# Designing a minibinder against prefoldin subunit 4

The target, prefoldin subunit 4 from Steinernema: MATKKTVVTSADQAEINQFACLHMDTTEKKDELEKSASTLKSIGEAQDEMLLLDEEDMKSVPYKCGVIFIHCDEDNDEMGEMLEEDKDALESKVAELTEKISRNEKKMGDLKKVLYEKFGDNINLENNDD

The starting binder, a 91-residue miniprotein: GIDVDKLKEAIDILEDLKDDLDDLDEEEEDEEEEELLEEAKTRYKNALRTYGKAVGDEDLGKVDVKTMKKGSLRLAVKIFLKQVQMQNNNQ

Predicted starting complex, target first:
């Protein structure tokens, strides 16, 4: 049984702090990713609905109900353009979040190995997911 | 300011309404469907009012929905849900 550290140096504390910061950042980004994915689903469902509407149905949409909440213009092509712009922005955000989460989890894994090698059962780095 | 609790309430109303409208039989146009459509319009107005309270726009609850057709309502709910989600995400 290898001897484990019982004394925490300032360098050790910095590593523990880095792990905690990465964990908090990752948790926040996973929440943001979930919300962005839900919004992307909503955009896709709206785009699909627009493709199903025929010209007569589009004319029956009260201009103020369908358009006024979004903009002041009469042009229905603007709804389609808005959806595509929002989709593109969210897809870029999802890609950035996914990459950052992956990088954070790799760093956390590396730190976890180092800290458990030093401290063994004297440290607990596990997440309590209730 | 924005009342985030009411934003989330509006999202809940719209998600339930979207799911119910998606379940409507697109190939059957009977009296039961028309009754469900009128109930859906009332739920949509409730979502507009709830969001209006969240952002301080009292006129949103006064929007006339009487002439909306099934397809128009389905689109309006999906667009509005996306808009409220994006507002909530920025809080």
């Amino acid at each position: 049984m290898a001897t484990k550290k019982t004394v925490v140096t300032s360098a050790d504390q910095a590593e523990i702090n880095q792990f905690a910061c990465l964990h908090m950042d990752t948790t926040e980004k996973k929440d943001e990713l979930e919300k962005s994915a839900s919004t992307l689903k909503s955009i896709g469902e709206a785009q699909d609905e627009m493709l199903l509407l025929d010209e007569e149905d589009m004319k029956s949409v009260p201009y103020k109900c369908g358009v006024i909440f979004i903009h002041c213009d009469e042009d229905n092509d603007e709804m389609g353009e808005m959806l595509e712009e929002d989709k593109d922005a969210l897809e870029s955000k999802v890609a950035e979040l996914t990459e950052k989460i992956s990088r954070n989890e790799k760093k956390m894994g590396d730190l976890k190995k180092v800290l458990y090698e030093k401290f063994g059962d004297n440290i607990n780095l596990e997440n309590n997911d209730d | 300011g924005i009342d985030v609790d009411k934003l989330k309430e509006a999202i809940d109303i719209l998600e339930d309404l979207k799911d119910d409208l998606d379940d409507l039989d697109e190939e059957e146009e009977d009296e039961e469907e028309e009754e469900l459509l009128e109930e859906a319009k009332t739920r949509y107005k409730n979502a507009l009012r709830t969001y209006g309270k969240a952002v301080g726009d009292e006129d949103l609850g006064k929007v006339d929905v009487k002439t909306m057709k099934k397809g128009s309502l389905r689109l309006a709910v999906k667009i509005f849900l996306k808009q409220v989600q994006m507002q909530n995400n920025n809080q």

The site spans two helical stretches of the target, roughly Ser38 to Met50 and Leu83 to Asp86, and the loop and strand residues between them. The binder meets it mainly with helix 3, along with the preceding loop and Lys18 of helix 1. Every complex here is a computed model, and every binding outcome is a prediction rather than a measurement.

Each round tries one or two substitutions in the binder and compares the variant with the reference, the best design so far. The starting binder is the first reference.

## Polar contacts of helices 1 and 3

Round 1. True or false: the Lys82Gln variant binds less tightly than the reference.

Result: True, it is predicted to bind less tightly, and is set aside. Lys82, in binder helix 3, rests against target Ile43 and forms a salt bridge with target Asp86. Glutamine touches the target's Ser42, Ile43 and Leu83, but a neutral amide cannot make that bridge, which may account for the loss.

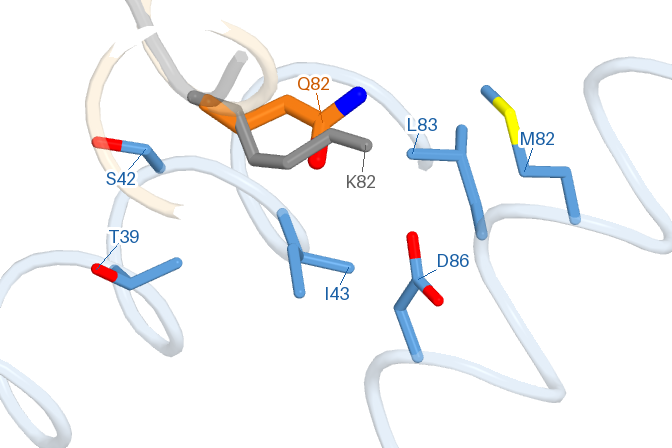
Lys82Gln near target Ser42, Ile43, Leu83 and Asp86, with the old side chain gray, the new one orange and target residues blue. In every panel, a dashed line is a polar contact in that particular model; the discussion ignores those that don't recur across predictions.

Round 2. Do Glu35Leu and Asn89Lys together improve, impair or maintain binding?

Result: They likely impair it greatly. In the reference, Glu35 of helix 2 has no lasting contact with the target, while Asn89, near the end of helix 3, hydrogen-bonds to target Thr39. The variant cannot be placed reliably on the target, so neither substitution can be singled out.

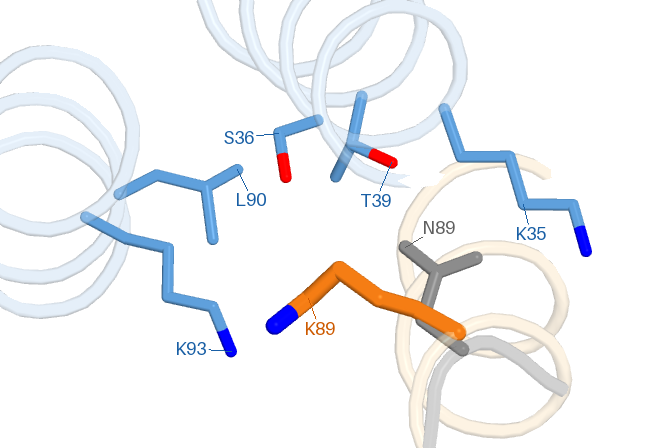
Asn89Lys near target Lys35, Thr39 and Lys93.

Round 3. Should the Lys18Tyr variant bind worse than the reference?

Result: Yes, far worse in the prediction. The binder's Lys18 lies against target Glu45 and pairs with its charge, despite the like charge of target Lys41 nearby. With tyrosine, no dependable complex emerges. A bulky, neutral ring is probably a poor replacement for a flexible cation here.

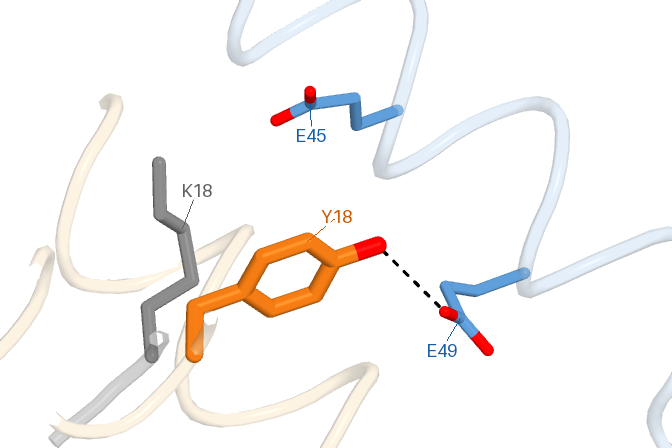
Lys18Tyr near target Glu45 and Glu49.

Round 4. True or false: Lys82Arg with Gln83Phe makes a weaker binder.

Result: True, it is predicted to become much weaker. In the reference, these helix 3 neighbours meet different patches: Lys82 contacts target Ile43 and Asp86, and Gln83 leans on target Ile70. The variant's position on the target is uncertain, leaving no new contacts to interpret.

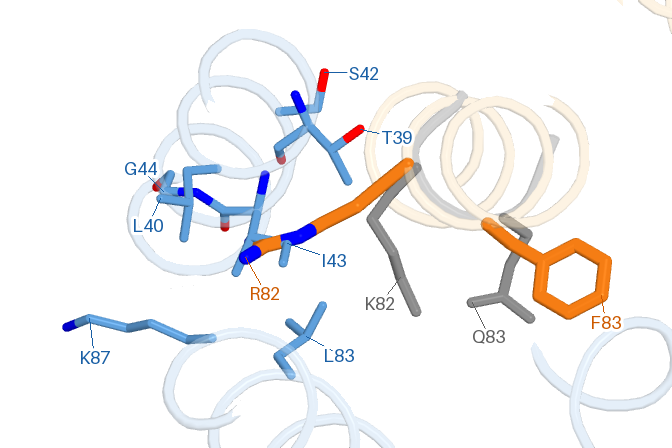
Lys82Arg and Gln83Phe laid onto the earlier design's pose, near target Ser42, Ile43 and Leu83.

Round 5. What is the verdict on Lys82Arg alone: tighter, looser or the same?

Result: Looser, as modelled. Arginine keeps both the contact with target Ile43 and the bridge to target Asp86, and the binder's Gln83 gains a contact with target Val67. The contacts do not explain the decline, but positive charge at 82 is evidently not enough. The larger drop in round 4 suggests that Gln83Phe adds a cost, at least beside arginine.

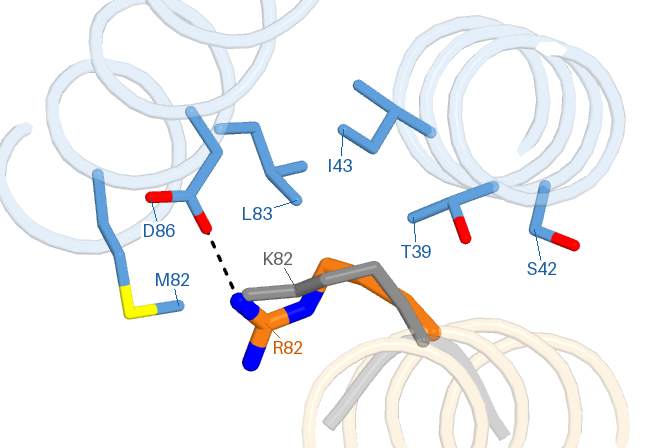
Lys82Arg near target Ile43 and Asp86.

## Along the face of helix 3

Round 6. True or false: the variant with Lys78Phe and Ile79Gln binds less tightly than the reference.

Result: True, binding is predicted to loosen. In mid-helix, the binder's Lys78 lies across target Glu45, Ala46 and Glu49, forming a salt bridge with the last, while Ile79 sits against target Ala46, Ile70 and Leu83. The variant binds in another orientation: Phe78 has no consistent partner, and Gln79 hydrogen-bonds to the backbone of target Asn124. Removing a charge pair and a hydrophobic contact together may leave too little to hold the original arrangement.

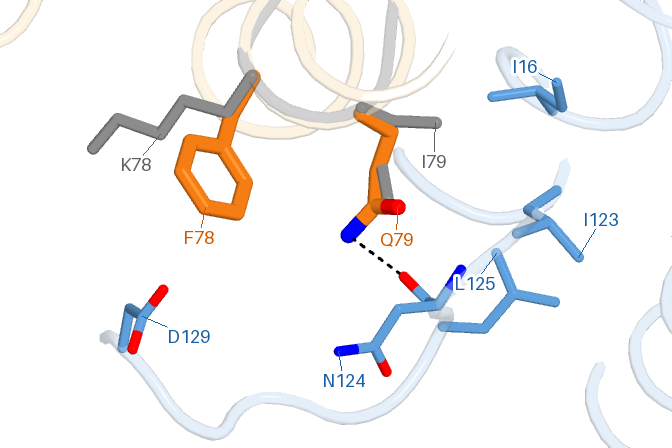
Ile79Gln and Lys78Phe near target Ile123, Asn124 and Leu125, with the old binder laid onto the new pose.

Round 7. Do Gln85Ser and Asn89Tyr improve, impair or maintain binding?

Result: They likely impair it severely. The binder's Gln85 hydrogen-bonds to target Ser38 and Ser42 and touches target Thr39, the partner of Asn89 one turn along. Both amides are replaced at once, and the model finds no convincing placement. Losing this small polar network is a plausible cause.

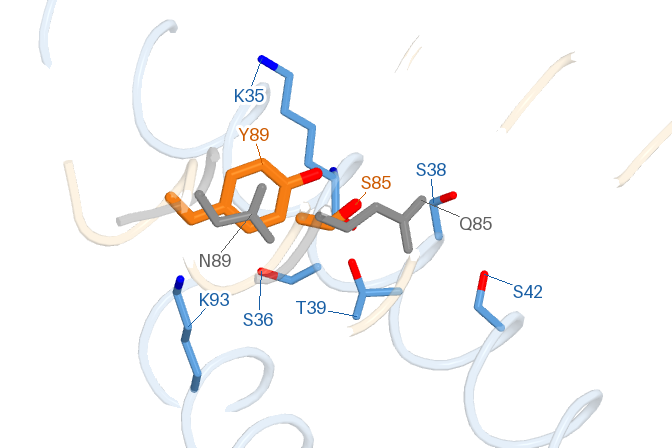
Asn89Tyr and Gln85Ser near target Ser38, Thr39 and Ser42.

Round 8. Would Asp64Glu with Arg74Pro bind worse than the reference?

Result: Yes, it is expected to bind worse. Asp64, in the binder's loop, has no regular partner, whereas Arg74 of helix 3 forms a salt bridge with target Glu49. The binder shifts, with Glu64 touching target Lys59 and making a backbone hydrogen bond to target Ser60, and Pro74 holding no stable contact. Proline removes the charge and may also disturb the helix, though its effect is not isolated.

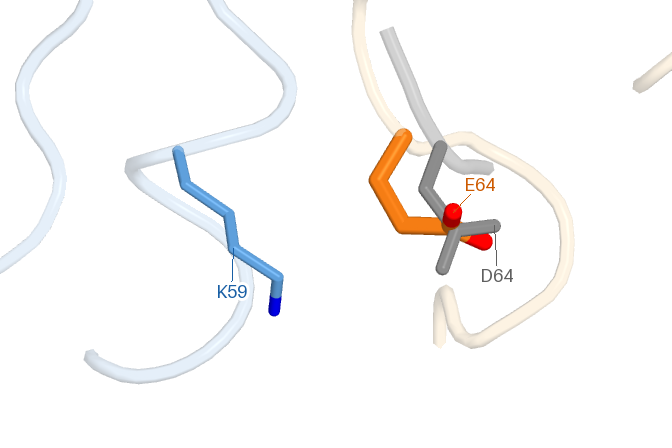
Asp64Glu near target Lys59, with the old binder laid onto the new pose.

Round 9. True or false: Ser72Asp with Leu75Asn weakens the binder.

Result: True, it becomes weaker in the model. Early in helix 3, Ser72 hydrogen-bonds to target Ser60 and the backbone of target Asp57, and Leu75 nestles against target Glu49, Met50 and Leu53. The variant moves elsewhere, with Asp72 on target Cys21 and Asn75 touching target Ala20 and hydrogen-bonding to target His23. An acid beside the target's Asp57 and an amide in a greasy patch both seem ill suited to the original site.

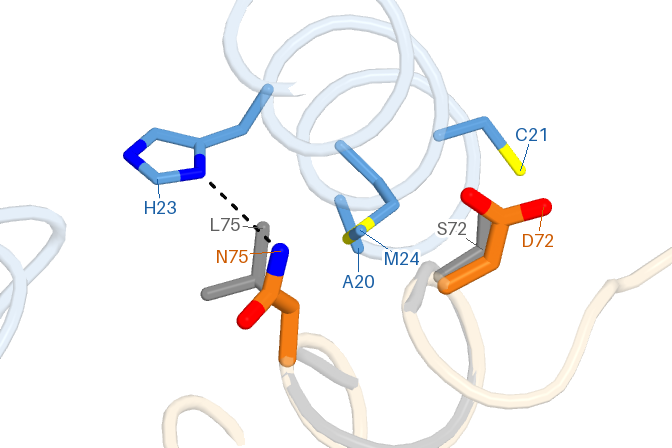
Leu75Asn and Ser72Asp near target Ala20, Cys21 and His23, with the old binder laid onto the new pose.

Round 10. Is binding tighter, looser or the same with Gln85Thr?

Result: Much looser, by prediction, with no trustworthy complex. Threonine, like the serine of round 7, is polar but shorter than glutamine. It probably cannot span the distance to target Ser38 and Ser42, which suggests that reach matters as well as polarity.

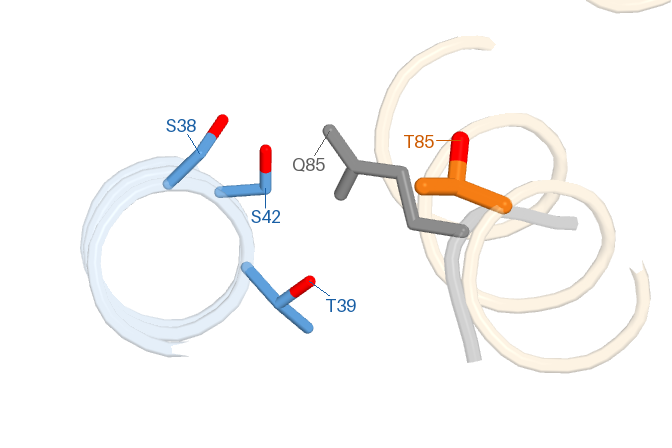
Gln85Thr near target Ser38, Thr39 and Ser42.

Round 11. True or false: the Arg74Lys variant binds less tightly than the reference.

Result: False; predicted binding is roughly equal. Lysine still lies against target Glu49 but lacks the salt bridge that arginine makes. That bridge seems dispensable, perhaps because the binder's Lys78 also pairs with Glu49. The starting binder remains the reference.

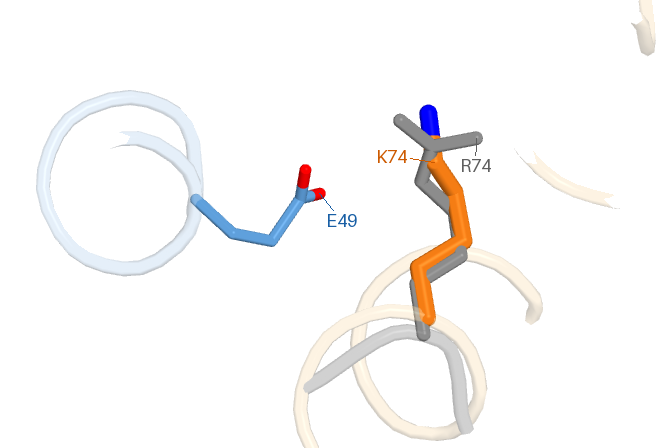
Arg74Lys beside target Glu49.

## The flanks of helix 3 and the preceding loop

Round 12. Does Leu81Val improve, impair or maintain binding?

Result: It likely improves it, and this variant becomes the reference. Both side chains at this helix 3 position only graze target Ser42. Elsewhere, the binder's Phe80 gains a contact with target Ile68, and Lys18 stops packing against target Glu45 while keeping its salt bridge. The smaller residue may let the helix settle differently, but the contacts offer no clear explanation.

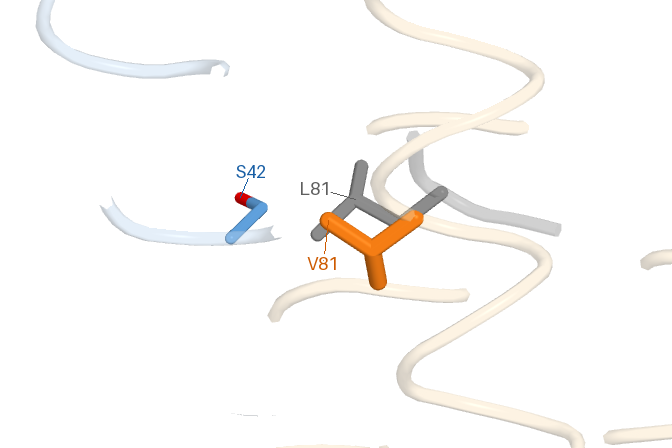
Leu81Val beside target Ser42.

Round 13. Should Leu60Ile with Lys69Pro bind worse than the new reference?

Result: Yes, far worse according to the model. Both sit in the binder's loop. Leu60 brushes target Lys64, and isoleucine adds a faint touch on target Phe69. Binder Lys69 skims target Glu56, Asp57 and Ser60, whereas proline presses on Ser60, and the binder's Ser72 loses its hydrogen bond to that residue. A stiffer loop may misplace the start of helix 3, though either substitution could be responsible.

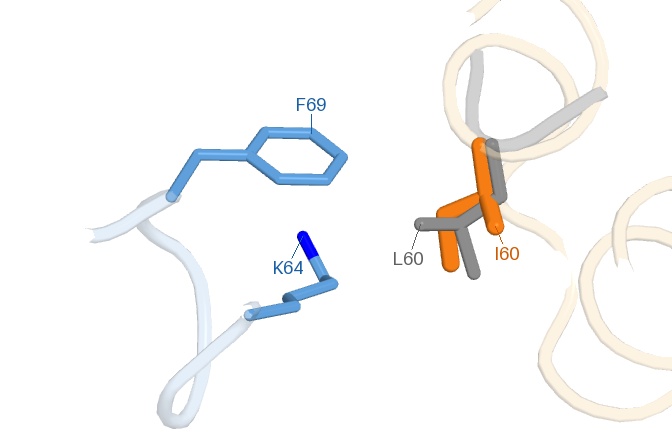
Leu60Ile near target Lys64 and Phe69.

Round 14. True or false: Phe80Leu with Gln83Ile gives a weaker binder.

Result: True, it is predicted to be weaker. On this flank of helix 3, Phe80 covers target Ile68 and Phe69, and Gln83 also meets Ile68. Leu80 holds no steady contact, Ile83 hardly reaches Ile68, and the binder's Leu75 loses touch with target Met79. The replacements are hydrophobic but probably too short to fill the same space.

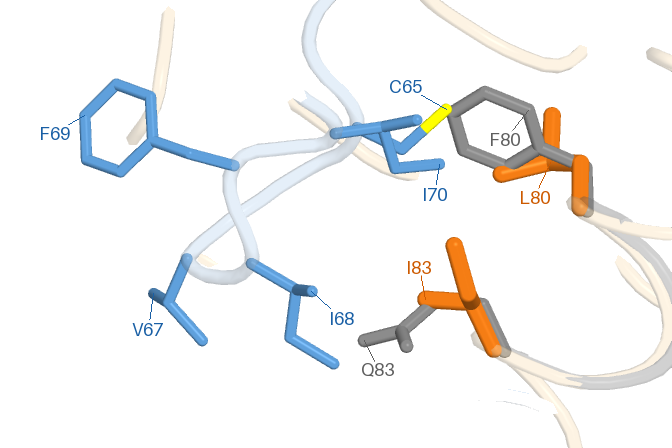
Gln83Ile and Phe80Leu near target Ile68, Phe69 and Ile70.

Round 15. What is the verdict on Asn89Tyr alone: tighter, looser or the same?

Result: Looser, in the prediction. The binder's Asn89 touches target Lys35 and hydrogen-bonds to target Thr39. Tyrosine stays on Lys35 and bonds to its backbone, but gives up Thr39. Farther off, binder Lys78 loses its packing on target Glu49, and binder Asp22 nears the like-charged target Glu45. The compact amide appears to fit this end of the site better.

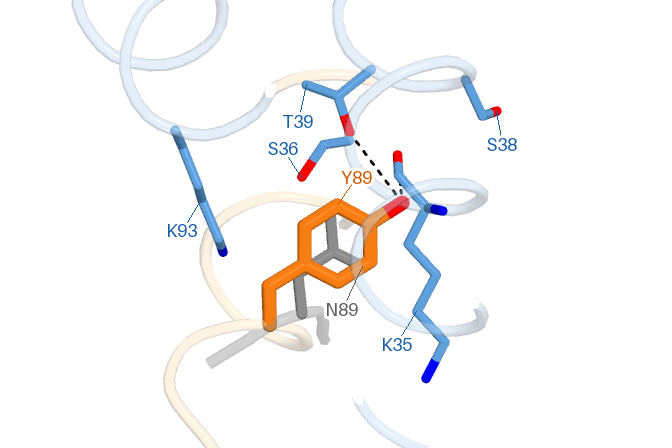
Asn89Tyr near target Lys35 and Thr39.

## The target's helices and the edge of the site

Round 16. True or false: the variant with Lys18Asp and Lys78Leu binds less tightly than the reference.

Result: True, it is expected to bind less tightly. Asp18 replaces a salt bridge to target Glu45 with two negative charges close together. Leu78 still touches target Glu45 and Ala46 but loses target Glu49. Hydrogen bonding to target Thr39 passes from the binder's Asn89 to Gln85, and binder Phe80 leaves target Ile68. Taking two cations away from an acidic patch is the likely cost, though their shares cannot be separated.

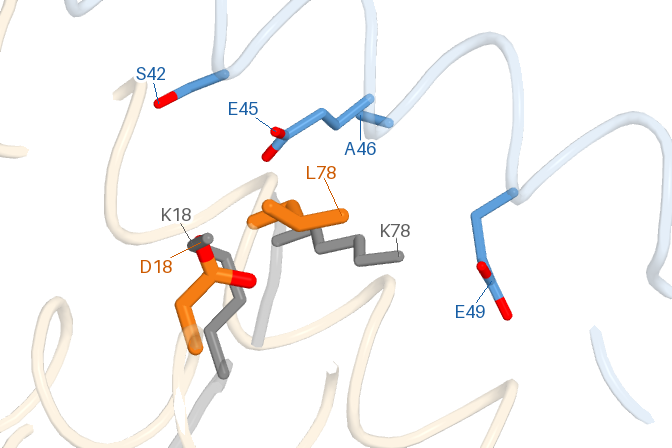
Lys78Leu and Lys18Asp near target Glu45, Ala46 and Glu49.

Round 17. Does Lys82Phe improve, impair or maintain binding?

Result: It likely impairs it greatly. The ring lies against target Ser42, Ile43 and Leu83, but the bridge to target Asp86 is gone, and the binder's Gln85 loses its hydrogen bond to target Ser38. Added packing apparently does not make up for leaving that carboxylate without its partner.

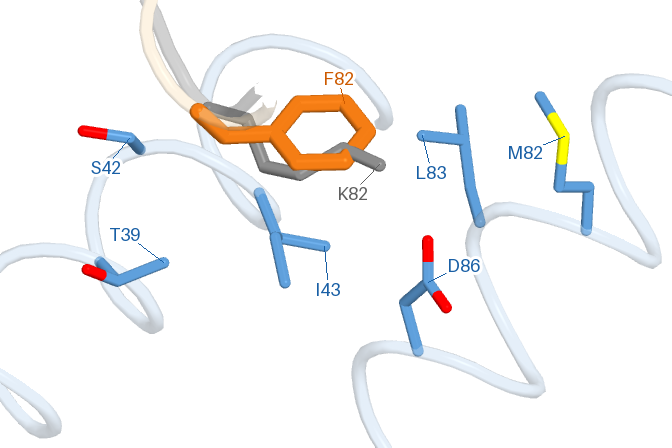
Lys82Phe near target Ser42, Ile43, Leu83 and Asp86.

Round 18. Would the Thr67His variant bind worse than the reference?

Result: No, it is predicted to bind about the same, and is not carried forward. Neither residue at this binder loop position stays in contact with the target. Binder Phe80 loses its contact with target Ile68 at no evident cost, so that contact alone is unlikely to explain round 12.

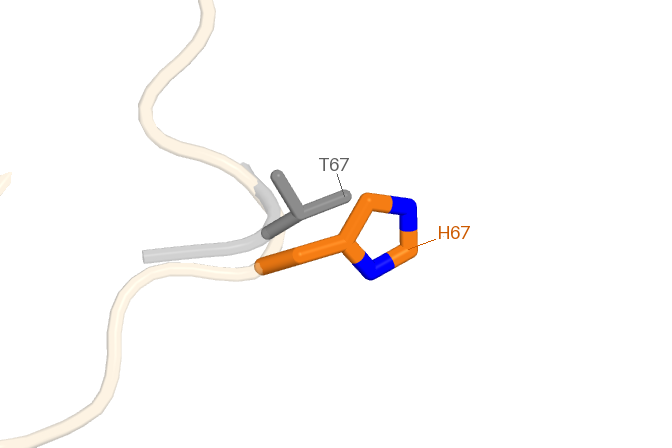
Thr67His, with no target residue close enough to be drawn.

Round 19. True or false: Ile79Phe with Lys82Tyr makes a weaker binder.

Result: False, it is predicted to become stronger, and it takes over as the reference. In the previous reference, the binder's Ile79 touches target Met79 and Leu83; phenylalanine keeps both and adds target Tyr63 and Met82. Binder Tyr82 lies against target Ile43, Leu83 and Asp86, and replaces lysine's salt bridge with hydrogen bonds to Asp86 and the backbone of target Met82. Its hydroxyl may supply what the phenylalanine of round 17 lacks, but neither substitution is tested alone, so the gain belongs to the pair.

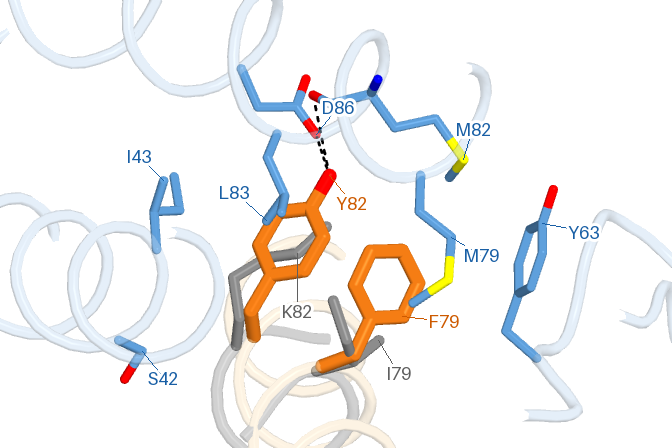
Lys82Tyr and Ile79Phe near target Ile43, Tyr63, Met79, Met82, Leu83 and Asp86.

## The whole interface

The best design overall carries Ile79Phe, Leu81Val and Lys82Tyr. It is predicted to bind far better than the starting binder, with a confidently modelled interface.

Its sequence: GIDVDKLKEAIDILEDLKDDLDDLDEEEEDEEEEELLEEAKTRYKNALRTYGKAVGDEDLGKVDVKTMKKGSLRLAVKFFVYQVQMQNNNQ

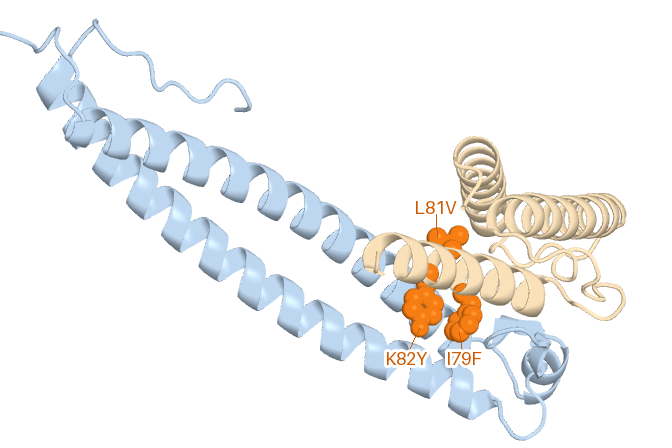
The final complex, with the target pale blue, the binder pale orange and the side chains that differ from the start as orange spheres.

## What this target wants from a binder

The predictions favor a helix with a hydrophobic centre and well-matched polar edges. Binder Leu75 sits among target Met50, Leu53, Met58 and Val61, and binder Phe79 meets target Tyr63, Met79, Met82 and Leu83. Alongside Phe79, the preferred residue at 82 is tyrosine, which both packs and hydrogen-bonds to target Asp86. Valine is favored over leucine at 81, for reasons that remain unclear.

At the edges, the models favor lysines at binder positions 18 and 78, facing target Glu45 and Glu49, and accept arginine or lysine at 74. Ser72 ties the start of the helix to target Asp57 and Ser60. At the other end, the long amide of Gln85 and the short amide of Asn89 suit target Ser38, Thr39 and Ser42.

The predictions argue against shortening 85, placing tyrosine at 18 or 89, and putting glutamine, arginine or phenylalanine alone at 82. On the weaker evidence of paired substitutions, they also discourage polar residues at 75 and 79, acids at 18 and 72, shorter side chains at 80 and 83, and proline around the start of helix 3.